The surface this binder covers on RelE, an addiction module toxin from Verrucomicrobiota, is an exposed strand edge with helices on either side. The 68-residue minibinder lays its own second strand along that edge and rests a helix against the target's C-terminal helix. Every structure and outcome here comes from computation, and none reflects a measured affinity.

The target sequence: MPLFTELITGLVDDTAYAEFQKELLRNPKKGNVIPHSGGLRKIRMRLPGRGKSGGARVIYLHLEERVIIVFFYVYTKAKSEDLSPDQLKRLRAAAAVIKQEFKL

The starting binder: SAFERGFDRINRELPERFMPAGGVYVGPIREEGLRMPFIDILQDPNTVDLDELARIGRFIRDRLDALQ

Modelled complex:
Amino acid sequence: MPLFTELITGLVDDTAYAEFQKELLRNPKKGNVIPHSGGLRKIRMRLPGRGKSGGARVIYLHLEERVIIVFFYVYTKAKSEDLSPDQLKRLRAAAAVIKQEFKL
Amino acid sequence: SAFERGFDRINRELPERFMPAGGVYVGPIREEGLRMPFIDILQDPNTVDLDELARIGRFIRDRLDALQ
Repeated sequence: MPLFTELITGLVDDTAYAEFQKELLRNPKKGNVIPHSGGLRKIRMRLPGRGKSGGARVIYLHLEERVIIVFFYVYTKAKSEDLSPDQLKRLRAAAAVIKQEFKL
Repeated sequence: SAFERGFDRINRELPERFMPAGGVYVGPIREEGLRMPFIDILQDPNTVDLDELARIGRFIRDRLDALQ
């Protein structure tokens, strides 16, 4: 399975990914909180040559007390619809594990 | 920067301990001077391995705490 970084740079070049990171760093709460996810957020990243509906969805966790962003998953609508309830449940469990390990 | 060198060390150690064919990445990937680490942990929402994820999280946490 490719690294998140390798997957996302296959969707955008390094410059576009760096700009996305900078934008997210300056506003870590820009992504909407996914209800009942334990704090996971979803944000759209534009893809070159794609309209508004053609972007990637990035799933991430903002650990405010640690000042850390954790990227969990990325997908496009062309590859899948929205995440299923079972997928969200599994990502919620993963988020809980990470939150526990970085607990101050 | 000290953060960048520390992240490079963590990224060298991770494949030796976890998922040598795939990976986890720590640190600002593309931008010097960021103060917020990005941690890339790709999770397949269909087959998440929570026990391994916990071990990876502890490893990264311990190394990040040592950088402070």

In the starting model, binder residues P37 to Q43 pair with the target's backbone from I69 to F72. Each mutant carries replacements in the binder and is compared with the baseline, the best design up to that point.

Would the I39→M/P45→V mutant outcompete the baseline for the target? No, it is predicted to lose. M39 meets the same target residues as the isoleucine, I68, V70 and F102, and V45 keeps the proline's place against Y73, Q87 and L91. Between them, however, the binder's I41 and Q43 lose their backbone hydrogen bonds to the target's F71 and F72. Isoleucine favors strands and proline stiffens loops, so either replacement might loosen the pairing.

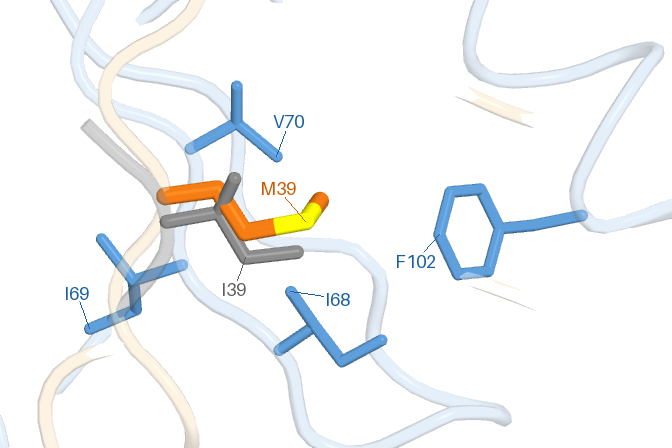
I39→M beside the target's I68, I69, V70 and F102, with the old side chain in gray, the new one in orange and target residues in blue. Each close-up shows one of several predicted models, with close polar atoms joined by dashes; the text counts only contacts that most of the models share.

Does binding go down after G27→K/M36→L? Yes, predicted binding drops. Position 27 makes no lasting contact with either residue. The binder's M36 spreads across the target's L25, P28, V67, I68 and I69, whereas leucine misses P28 and I68. A shorter, branched side chain seems to fill this hydrophobic patch less well, though the loss of the glycine could also contribute.

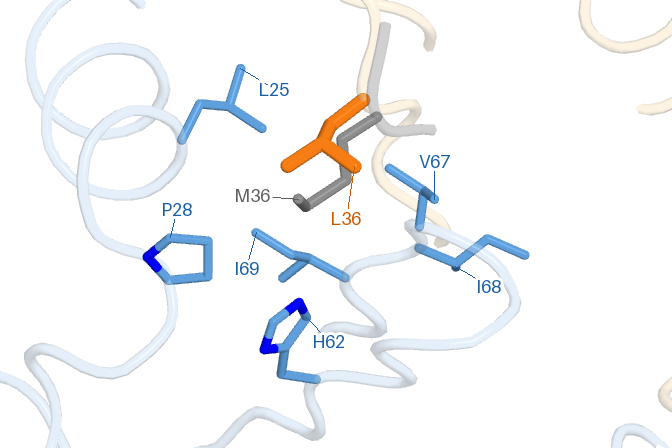
M36→L with the target's L25, P28, H62, V67, I68 and I69.

How does binding shift, if at all, with I41→Y/D44→W? It shifts sharply downward in the prediction. Y41 trades the target's V70 for F72, and W44 leaves the target's M1 for R90 and L91. Around them, the binder's Q43 loses its backbone bond to F72, P45 comes off L91, and N46 loses its hydrogen bond to Q87. The large rings probably crowd out a loop that already fits.

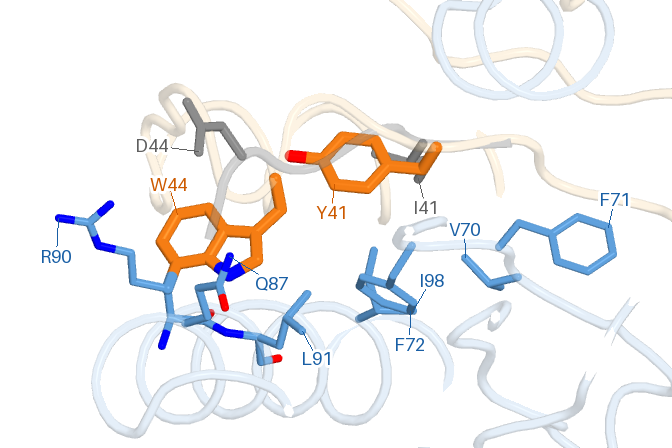
I41→Y/D44→W with the target's V70, F71, F72, Q87, R90, L91 and I98.

Could G23→D/R30→D beat the baseline? No, it is predicted to do far worse, and the model cannot place it reliably. In the baseline, the binder's R30 forms a salt bridge with the target's D14, while G23 only grazes L3. Aspartate at 30 would set like charges together, but without a trustworthy structure that explanation is a guess.

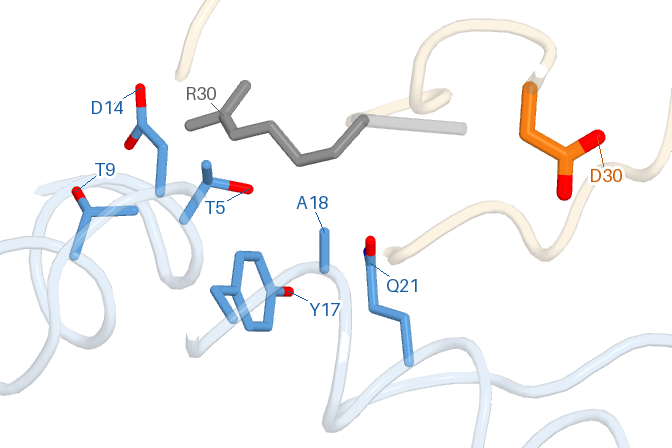
R30→D laid onto the baseline's pose, near the target's T5, T9, D14, Y17, A18 and Q21.

Is binding weaker with R30→K/V48→R? Yes, it is computed to be much weaker, again with no dependable placement. Lysine preserves the charge at 30, so charge there cannot explain both results. Arginine's reach and hydrogen bonding may matter, or the new R48 may be repelled by the target's R90, which the valine used to touch.

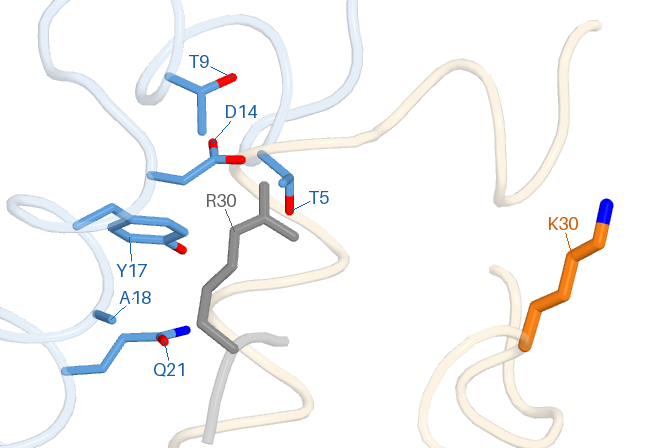
R30→K laid onto the baseline's pose, near the target's T5, T9, D14, Y17, A18 and Q21.

Which way does P37→T/N46→D move binding? Predicted binding moves up, and this mutant becomes the baseline. Proline has no backbone NH to donate, but threonine does, and T37 adds a backbone hydrogen bond to the target's V67 while keeping the one to I69. D46 retains the asparagine's hydrogen bond to the target's Q87 and adds a salt bridge with R90. Both changes make chemical sense, and their contributions cannot be separated.

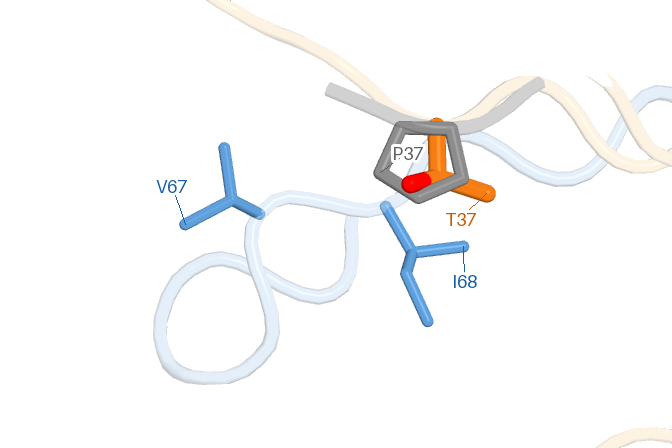
P37→T beside the target's V67 and I68.

Would P45→L/L53→P win out over this baseline? No, it is expected to lose by a wide margin. L45 preserves the proline's contacts with the target's Y73, Q87, R90 and L91. The binder's L53, though, had nestled against A94, V97 and I98 on the target's helix, and proline only brushes V97. It is also likely to distort the binder's helix, making it the stronger suspect. The backbone bond from the binder's I41 to the target's F71 goes too.

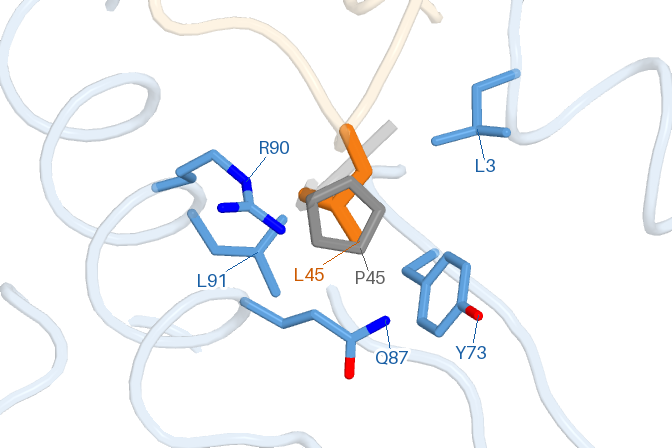
P45→L with the target's L3, Y73, Q87, R90 and L91.

Does P20→K/D65→Q reduce binding? No, the prediction stays about level, and the baseline stands. K20 gives up the proline's contact with the target's M1. Q65 loses the salt bridge to the target's R66 and merely skims L104. These peripheral interactions appear to contribute little.

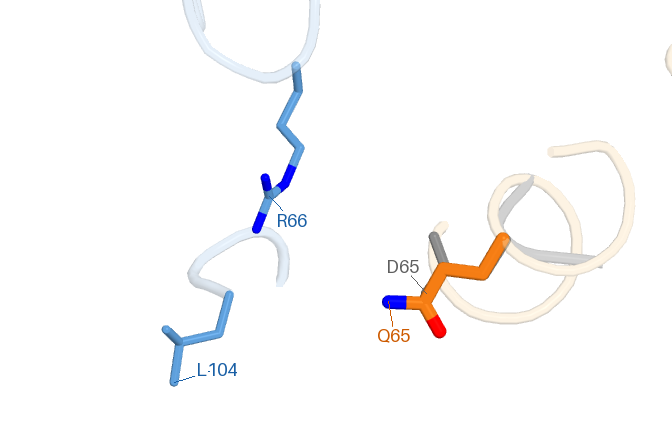
D65→Q near the target's R66 and L104.

What happens to binding with M19→L/V48→G? The modelled binding hardly shifts, so neither replacement is kept. Position 19 has no consistent contact with the target before or after. Glycine at 48 removes the valine's contact with the target's R90, which suggests that this contact is dispensable too.

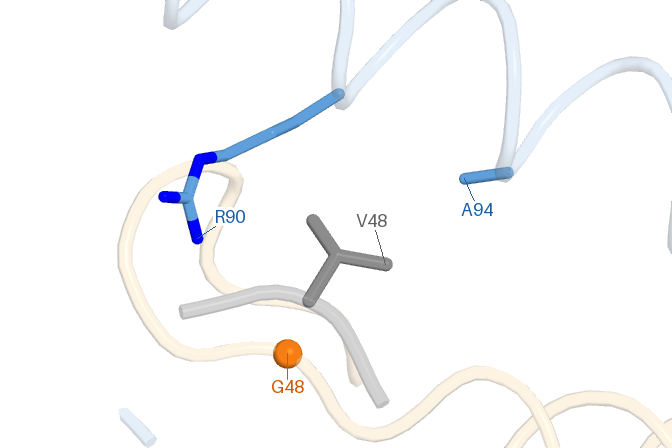
V48→G near the target's R90 and A94.

Would M36→V/D65→A outcompete the baseline? No, the prediction goes against it. V36 touches the target's L25, V67, I68 and I69 but falls short of P28, and the binder's neighboring T37 and F38 lose contact with the target's I68 and L24. A65 drops the salt bridge to R66. Since that loss was tolerated with glutamine, the shorter side chain at 36 is the likelier cause.

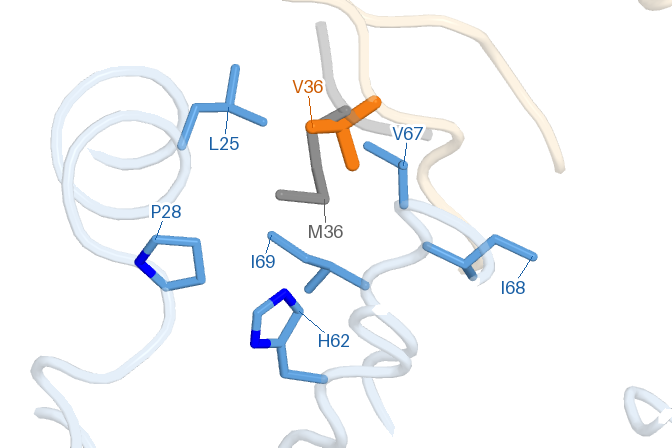
M36→V with the target's L25, P28, H62, V67, I68 and I69.

Does binding fall with I29→K/Q43→F? No, it is predicted to rise, and both replacements join the baseline. F43 keeps the glutamine's backbone bond and side-chain contact with the target's F72, and its ring also reaches L91 and A94. It thus covers hydrophobic surface between the target's strand and helix. K29 stays against the target's Q21 and adds a hydrogen bond to the backbone of A18. Either or both could account for the gain.

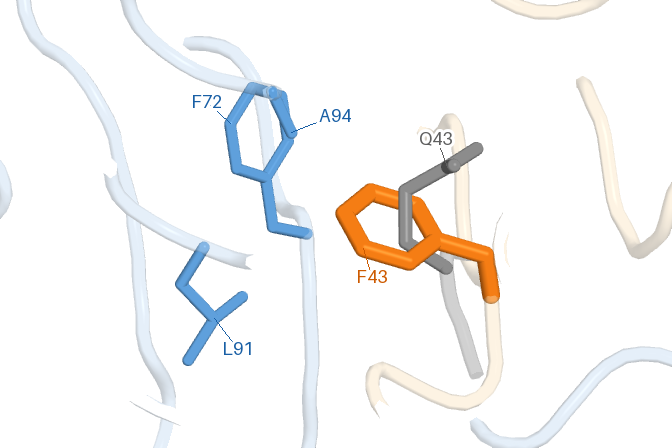
Q43→F with the target's F72, L91 and A94.

Is there any shift in binding with A21→D/G23→S? There is an upward one in the prediction, making this the new baseline. Neither original loop residue holds a contact with the target. Now D21 lightly touches the target's T5 and E6, and S23 brushes T5. Such faint contacts do not explain the improvement, though the replacements might steady the binder's loop.

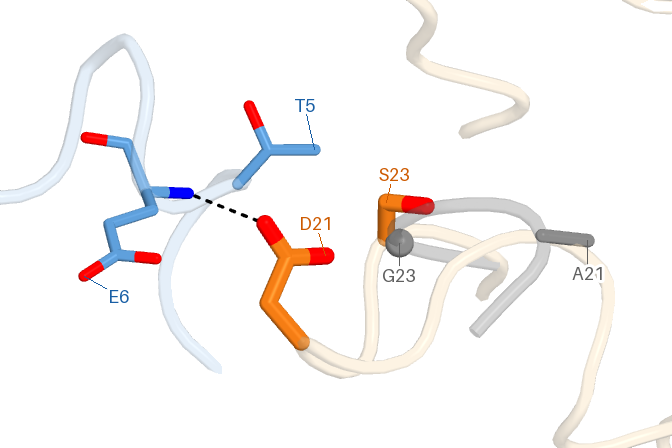
A21→D/G23→S near the target's T5 and E6, with the old binder laid onto the new pose.

Can G22→S/R58→K outdo the baseline? Plausibly not; they are predicted to be evenly matched, and the baseline stays. Position 22 remains clear of the target. K58 only grazes the target's E101, where arginine made a salt bridge. The binder's R61 also loses its bridge to E101, ending up near the target's like-charged R66 and hydrogen bonding to the backbone of K103. This charged edge seems able to rearrange at little cost.

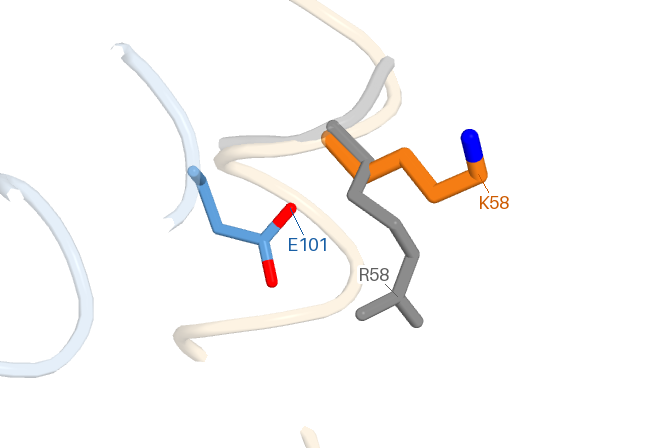
R58→K beside the target's E101.

Does L34→E/M36→Q weaken binding? Yes, according to the prediction it does. The binder's L34 lies against the target's L25 and R26, and glutamate keeps only L25. Q36 gains a hydrogen bond to the backbone of the target's V67 but loses P28 and I68, and the binder's E31 loses its salt bridge with R26. Polar groups appear to be a poor exchange on this largely oily patch. Every replacement at 36 has now lost touch with P28.

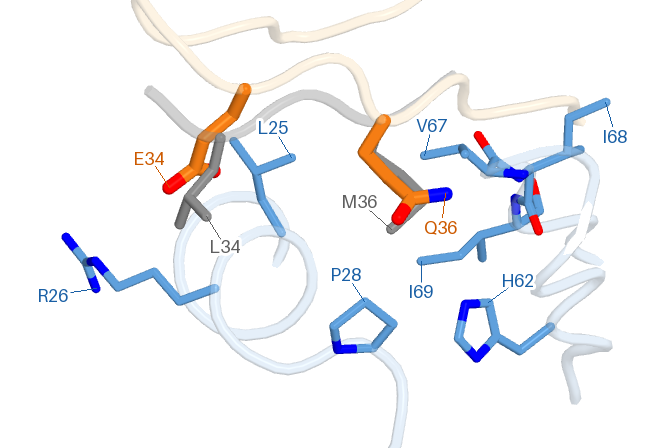
L34→E/M36→Q with the target's L25, R26, P28, H62, V67, I68 and I69.

Where does L34→E/R55→E take binding? It takes predicted binding a long way down. E34 leaves the target's R26 and scarcely reaches L25, while the binder's D40 loses its hydrogen bond to the target's Y17. Position 55 makes no regular contact in either form. The result again points to leucine at 34, but the contacts do not account for the size of the drop, and the charge reversal at 55 may act indirectly.

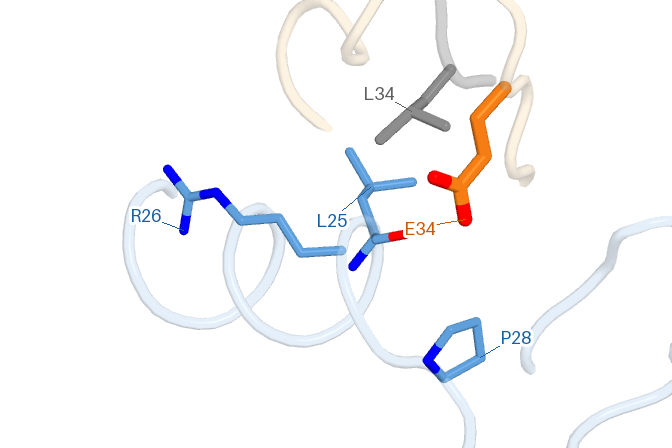
L34→E near the target's L25, R26 and P28.

Would V48→Y/L53→K beat the baseline to the target? No, it is predicted to fall far behind, and it docks in a different pose. K53 loses the leucine's contacts with the target's A94, V97 and I98. Y48 turns up against the target's R66 and I68, hydrogen bonding to the backbone of R66, where valine had only skimmed R90. As with proline at 53, giving up the leucine's hydrophobic fit is a plausible cause, although the tyrosine may help to favor the new pose.

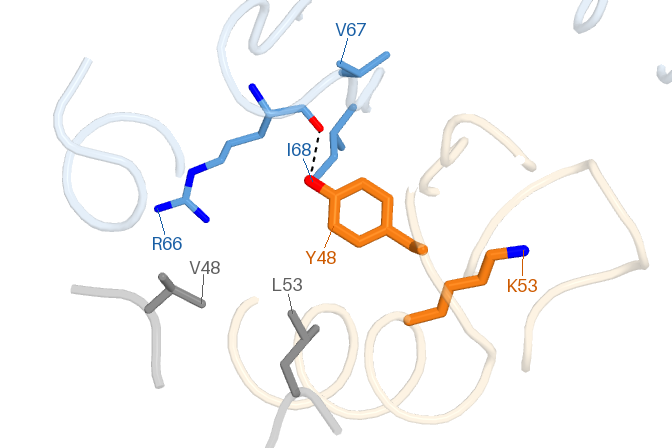
V48→Y/L53→K near the target's R66, V67 and I68, with the old binder laid onto the new pose.

The best design overall carries A21→D/G23→S/I29→K/P37→T/Q43→F/N46→D. It is predicted to bind far better than the starting binder, and its interface is modelled with confidence.

The final binder: SAFERGFDRINRELPERFMPDGSVYVGPKREEGLRMTFIDILFDPDTVDLDELARIGRFIRDRLDALQ

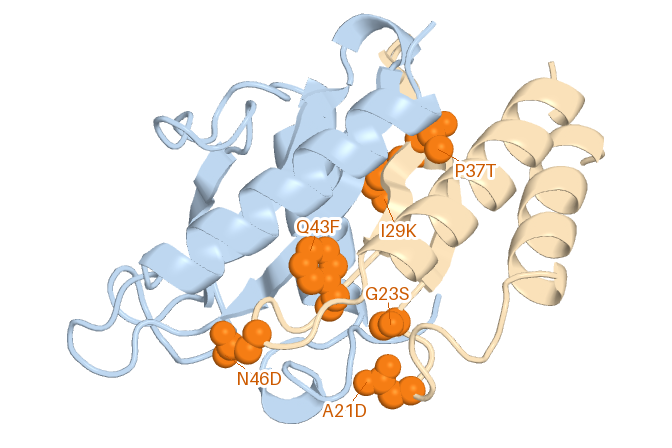
The whole final complex, with the target in pale blue, the binder in pale orange and the side chains that differ from the start as orange spheres.

For this target, the predictions favor an unbroken strand pairing along V67 to F72, with a backbone NH available at binder position 37 and the hydrophobic F38, I39 and I41 following it. They favor leucine at 34 and a long, flexible methionine at 36 for the patch around the target's L25 and P28. On the other side, they favor an aromatic ring at 43 between the target's F72 and L91, proline at 45, an acid at 46 facing R90, and leucine at 53 against A94, V97 and I98. Lysine at 29 and the polar D21 and S23 also belong to the preferred design. All these replacements were tested in pairs, so credit to any one position is an inference.

The predictions disfavor polar or shorter side chains at 36, an acid at 34, bulky rings at 41 and 44 together, and proline or lysine at 53. R30 is safest left alone, since both mutants that replace it fare badly, even though it is not among the final design's contacts. The salt bridges from binder positions 58 and 65 look more negotiable than the paired backbone and the hydrophobic contacts on either side of it.